The site on the Sigma 54 modulation protein of Myxococcus xanthus posed a largely polar problem. Its strands and loops mix arginines, histidines and acidic residues with only a few valines and prolines, so a binder had to accommodate both charges while finding surface to pack against.

Target sequence: MNRALQITYRGMETSEALSEHIRDHAGKLEQFYDGIVGCHVVVEEPHRHKQHGRHFHVRVDVSVPGRNIVASRDPQARTGHEDAYQAVTEAFDAARRQLQHYADALNTHHG

Starting minibinder, 73 residues: SEEEEEEERLYAEMYAVADRGLQRLLDIGEERGIVFSFEETQEFYELPYEYDSIEEVEEAVERKIERLLRRKQ

Modelled complex:
Amino acid sequence: MNRALQITYRGMETSEALSEHIRDHAGKLEQFYDGIVGCHVVVEEPHRHKQHGRHFHVRVDVSVPGRNIVASRDPQARTGHEDAYQAVTEAFDAARRQLQHYADALNTHHG
Amino acid sequence: SEEEEEEERLYAEMYAVADRGLQRLLDIGEERGIVFSFEETQEFYELPYEYDSIEEVEEAVERKIERLLRRKQ
């Protein structure tokens, strides 16, 4: 289980259903790499600037020894209105790819 | 509307600039053995709220990278 998972909602209300989805992805990521020290997920709906549509930004910040792994999902595909569940999935996929690259680099140096 | 779509594109570009700047910082950090706090990495994502143009965010990103690297000296 990911003991250090934090989920932050910005510019929007919390959602238990979405939090459960995030916890599921965080658990899978921990199974992928057991050196994770912490994970902080930010789900943000930006309406405080000149933006008026409902768009989600999802960032997955994974702490490992020696590096921050920060992956995000950019909301500006052609759709304009994106399912937050899909944004979470894509952000975690990006985080996993970055984490894999980090893990591969460690194996090269450690033998 | 066209105005709303243009503002959404502008914000997305500013966000992408900030995100790419953070990735550069993290790459430099890995090369130098520097790890940043969650708060420090999050600062990059405040920039699109603080400025009105891509160029302003680009300049702010460069200043932030320089400041954060000096702080860790």

All structures and outcomes here came from computational prediction and may not match real binding. Each trial edited the baseline, meaning the best design up to that point.

## Trial 1: positions 15, 16 and 46

Changing Y to Q at position 15, A to K at 16 and E to M at 46 gave a large predicted loss, with no reliable pose. In the binder's first helix, Y15 had packed against target H57 and hydrogen-bonded to target R59, while A16 had no steady partner. Second-helix E46 had paired with target R10. The edits' effects could not be separated.

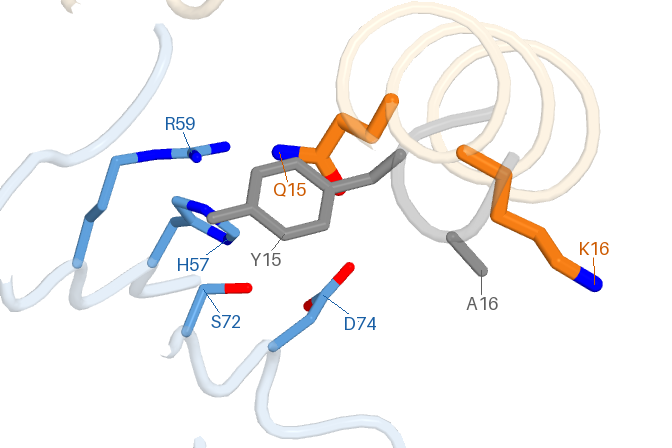
Y to Q at 15 and A to K at 16 near target H57, R59, S72 and D74, with old side chains gray, new ones orange and target residues blue. Here and below, any dashes link polar atoms that lie close in one sampled model; the text goes by what most predictions agree on, which may be fewer bonds.

## Trial 2: positions 26 and 46

With L to F at position 26 and E to Q at 46, predicted binding was much weaker and the placement uncertain. Binder L26 had rested on target N68 and V70. A ring may have crowded that spot, or neutralizing position 46 may have cost its salt bridge to target R10.

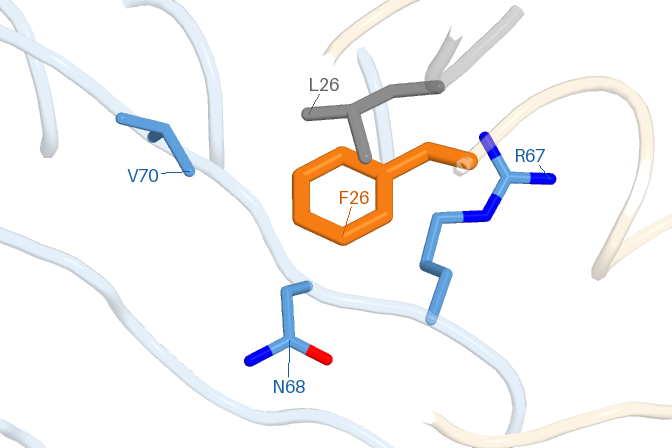
L to F at 26, with target R67, N68 and V70.

## Trial 3: position 8

E to W at position 8 was predicted to be neutral and was not kept. The tryptophan extended the glutamate's packing on target H55 to P46 and P75, but binder D19 lost its hydrogen bond to target S72. Covering more surface brought no net benefit.

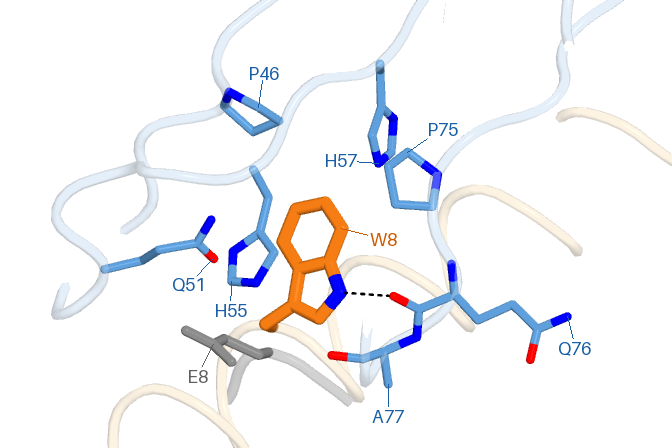
E to W at 8, with target P46, H55 and P75.

## Trial 4: positions 12, 30 and 41

Together, A to R at position 12, E to D at 30 and T to H at 41 produced a predicted gain and became the baseline. Position 12 switched from target Q76 to H55, and binder D30 preserved the salt bridge to target R67. Binder H41 kept the threonine's contacts with target D61 and V70 and also reached N68.

Elsewhere, binder Y15 and D19 gained hydrogen bonds to target E44 and H57, respectively, while binder D27 lost its pairing with target R67. No single edit could be credited.

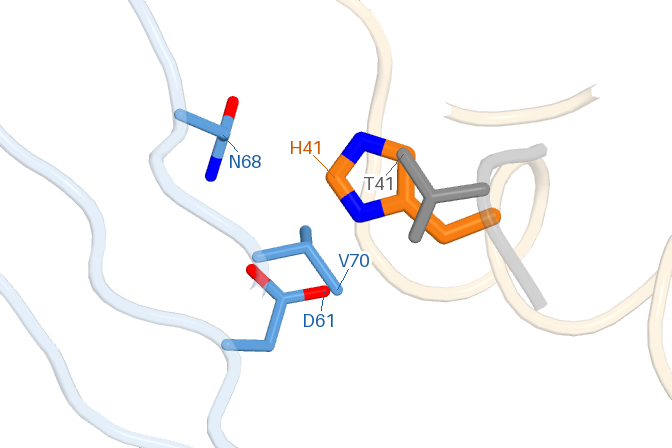
T to H at 41, with target D61, N68 and V70.

## Trial 5: position 45

Y to D at position 45 was predicted to be strongly deleterious, leaving no dependable pose. The second-helix tyrosine had lain against target H57 and R59. Aspartate could complement an arginine's charge, but probably lacked the reach and flat surface to replace the ring.

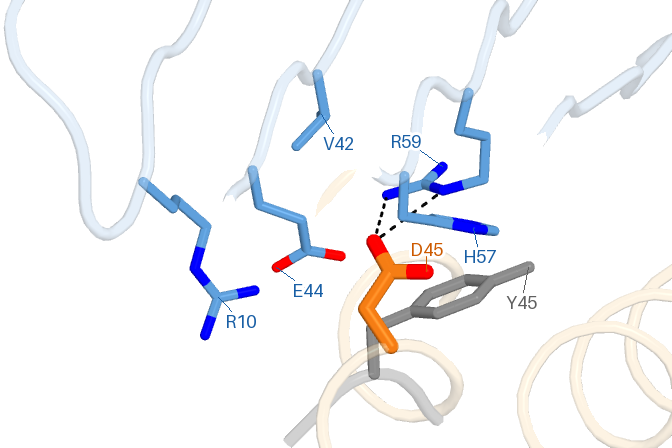
Y to D at 45, with target E44, H57 and R59.

## Trial 6: positions 7 and 12

A large predicted loss followed E to T at position 7 with R to L at 12, and the binder could not be placed reliably. Its E7 had hydrogen-bonded to target H49, and its R12 had packed on target H55. Shorter, uncharged replacements may have suited these polar loops poorly.

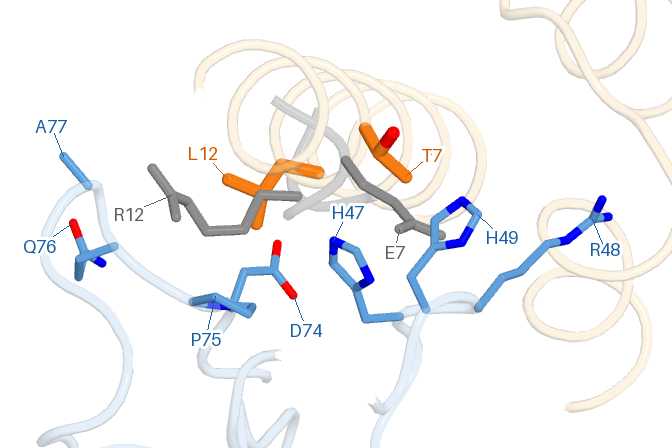
R to L at 12 and E to T at 7, with target H49, D74 and P75.

## Trial 7: positions 30, 45 and 49

Predicted binding was far weaker after D to R at position 30, Y to Q at 45 and Y to K at 49. No trustworthy pose emerged. The edits put a positive charge where an acid had paired with target R67, and removed rings from target H57 and R59 (position 45) and E44 and P46 (position 49). Repulsion or lost packing could each have contributed.

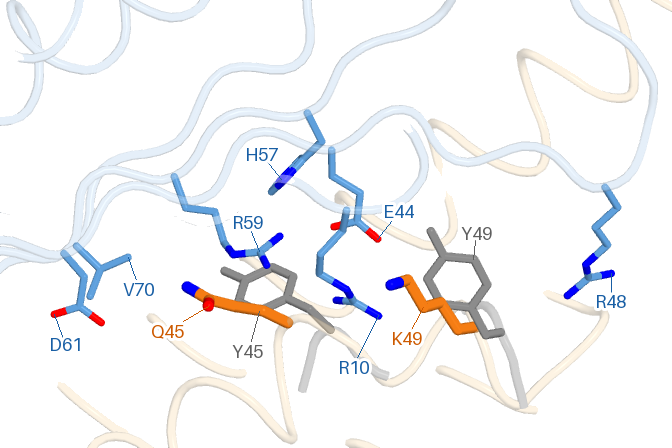
Y to K at 49 and Y to Q at 45, laid onto the earlier pose, with target E44, R48, H57 and R59.

## Trial 8: position 38

F to M at position 38 alone caused a large predicted loss and an uncertain pose. This second-helix phenylalanine had covered target H40, V42 and D61. Methionine is also hydrophobic, so the ring's rigid, flat shape probably mattered.

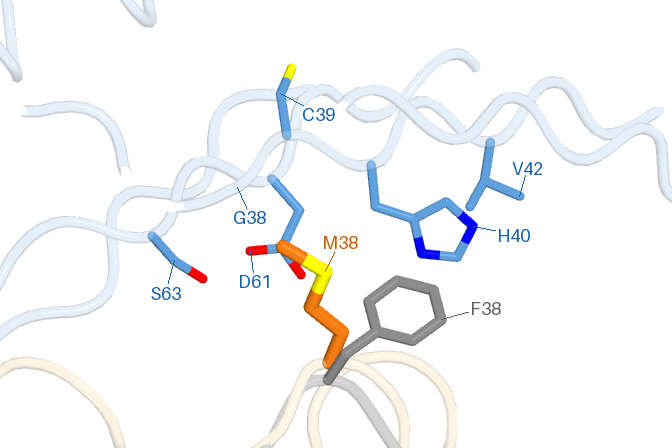
F to M at 38, with target H40, V42 and D61.

## Trial 9: positions 42 and 46

Combining Q to Y at position 42 with E to Q at 46 was predicted to be highly deleterious, and yielded no reliable complex. Binder Q42 had only grazed target R10, V42 and R59. Tyrosine may have been too bulky there. Binder E46's charge, paired with target R10, was also removed, though never in isolation.

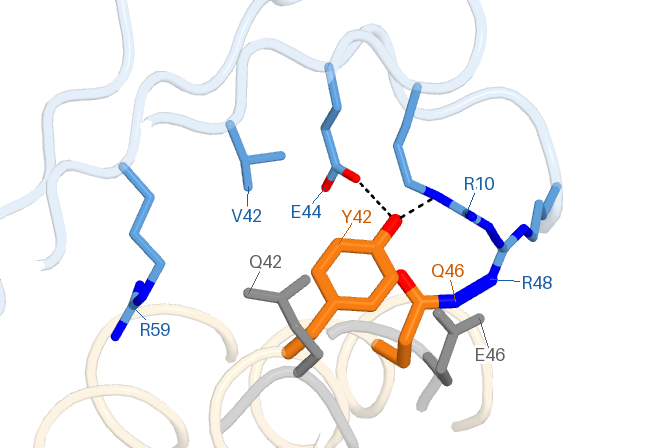
Q to Y at 42 and E to Q at 46, with target R10, V42 and R59.

## Trial 10: positions 7 and 42

Predicted binding was stronger with E to D at position 7 and Q to E at 42, and both were carried forward. Binder E42 turned a glancing contact into salt bridges with target R10 and R59, while binder D7 packed on target H49 instead of hydrogen-bonding to it. Binder Y15 shifted its hydrogen bond from target E44 to R59. Charge complementarity was a plausible explanation, although the edits were not tested separately.

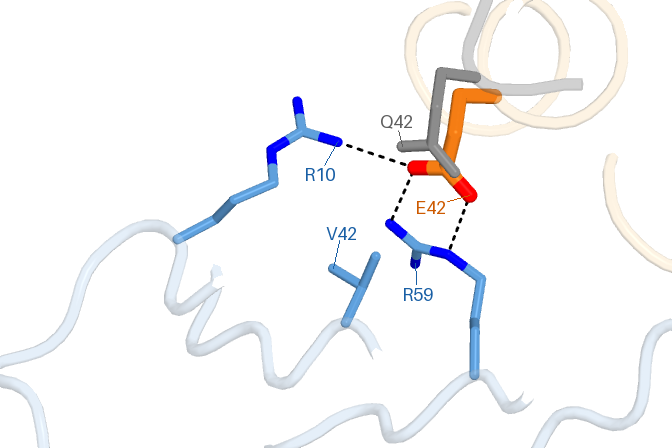
Q to E at 42, with target R10, V42 and R59.

## Trial 11: positions 38 and 42

F to L at position 38 plus E to Q at 42 brought a large predicted loss, without a credible pose. The pair removed both the ring over target H40, V42 and D61 and the charge facing target R10 and R59. Either could have been responsible.

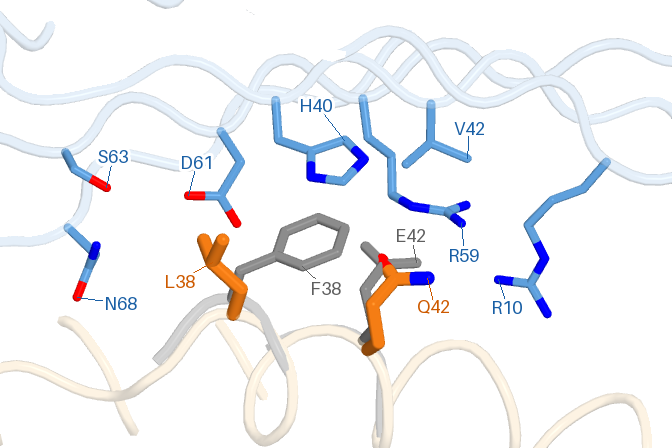
F to L at 38 and E to Q at 42, laid onto the earlier pose, with target R10, H40, V42 and R59.

## Trial 12: position 11

Y to L at position 11 was predicted to be beneficial and joined the baseline. The first-helix tyrosine had packed on target P46 and H57, whereas leucine touched P46 and H47. Binder Y15 regained target E44 and P46, giving up its hydrogen bond to R59, and binder Y49 left target E44. The smaller side chain may have let Y15 settle better.

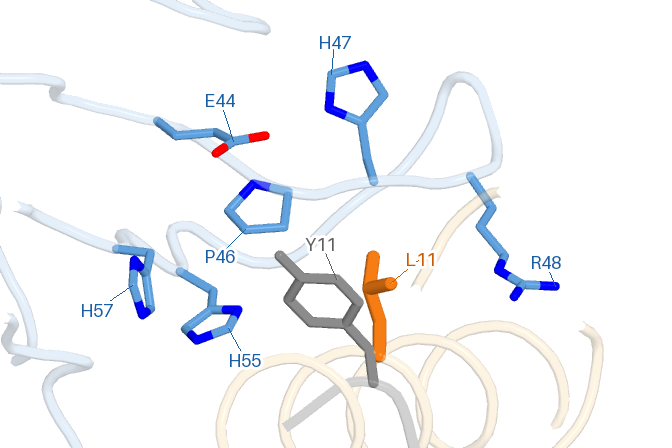
Y to L at 11, with target P46, H47 and H57.

## Trial 13: positions 11, 26 and 35

Predicted binding became much weaker with L to Q at position 11, L to H at 26 and V to Y at 35. Binder Q11 kept its packing and added a hydrogen bond to target H47's backbone. However, binder H26 scarcely reached target N68 and V70, loop position 35 lost target G66, and binder D30 loosened from target R67 and N68. Binder R12 also lost a salt bridge to target D74. Disruption around target G66 to V70 may have outweighed the new bond.

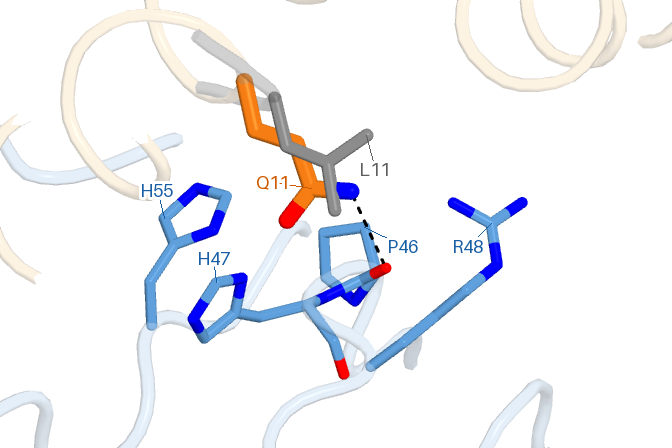
L to Q at 11, with target P46, H47, R48 and H55.

## Trial 14: position 12

R to K at position 12 left predicted binding about unchanged, so arginine stayed. Lysine retained the packing on target H55 and the salt bridge to D74, while the backbone hydrogen bond moved from target P75 to D74. Either long cation appeared to fit.

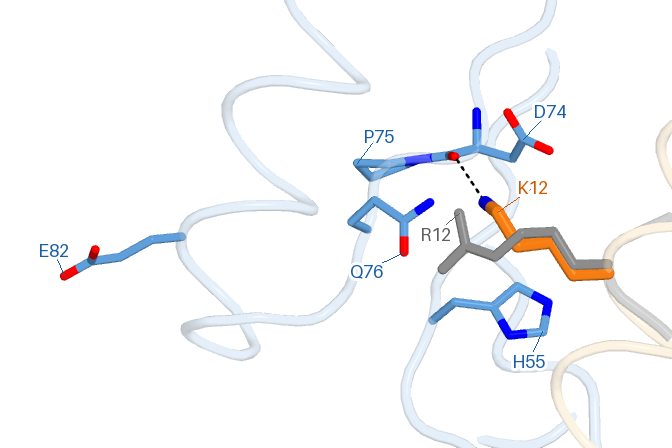
R to K at 12, with target H55, D74 and P75.

## Trial 15: positions 15, 42 and 52

Y to H at position 15, E to Q at 42 and D to Y at 52 were together predicted to be strongly deleterious, with no settled pose. They shrank the ring lying on target E44, P46 and H57 and removed acids paired with target R10 and R59 (position 42) and R48 (loop position 52).

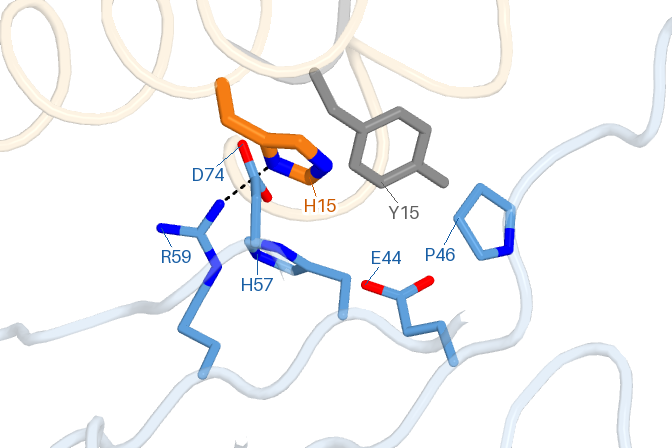
Y to H at 15, with target E44, P46, H57 and R59.

## Trial 16: position 15

By itself, Y to H at position 15 gave a large predicted loss, again without a reliable pose. Histidine was probably too short to hydrogen-bond to target E44 while covering P46 and H57. This edit could therefore have accounted for the previous result.

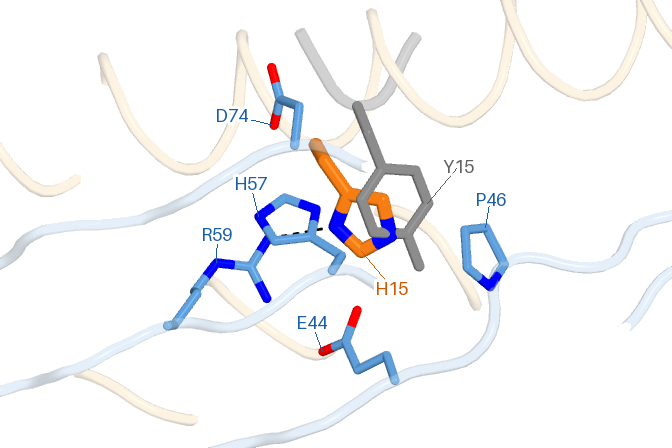
Y to H at 15 alone, with target E44, P46 and H57.

## Trial 17: position 23

Q to S at position 23 made predicted binding weaker. The first-helix glutamine had hydrogen-bonded to target V70's backbone, which serine apparently could not reach. Binder L26 and D30 also lost contacts with target N68.

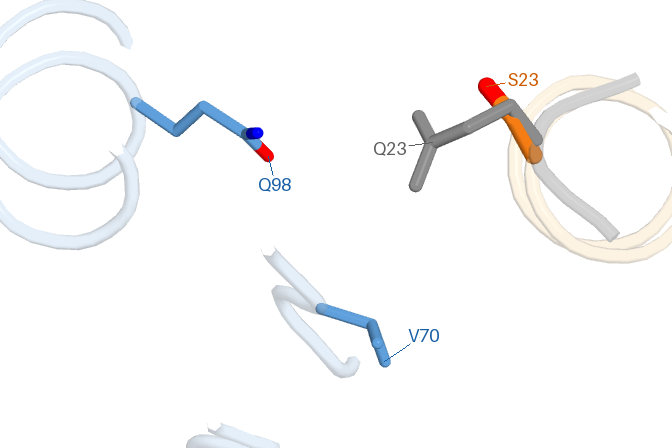
Q to S at 23, with target V70 and Q98.

## The resulting design

The best design came from trial 12, with far stronger predicted binding than the start and a confidently modelled interface. It carried D7, L11, R12, D30, H41 and E42.

Final sequence: SEEEEEDERLLREMYAVADRGLQRLLDIGDERGIVFSFEEHEEFYELPYEYDSIEEVEEAVERKIERLLRRKQ

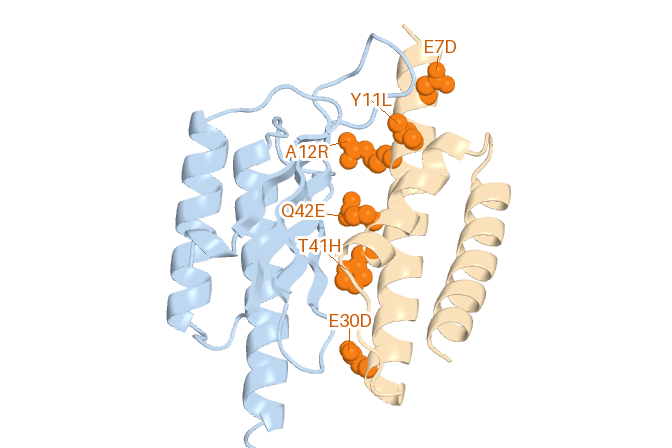
The final complex, with the target pale blue, the binder pale orange and side chains that differ from the start as orange spheres.

The predictions favored aromatic rings on the target's strands: binder Y15 at target E44, P46 and H57, binder F38 over target H40, V42 and D61, and binder Y45 against target H57 and R59. They also favored leucine over tyrosine at position 11, glutamine's reach at 23 and either arginine or lysine at 12, facing target D74.

Support from combined edits was less direct. It pointed to acids at binder positions 30 and 42, opposite target R67 and R10/R59, and to keeping binder L26 and H41 against target V70. The predictions argued against replacing the rings at 15, 38 and 45 with smaller or flexible side chains, shortening position 23, or stripping acids from beside the target's arginines.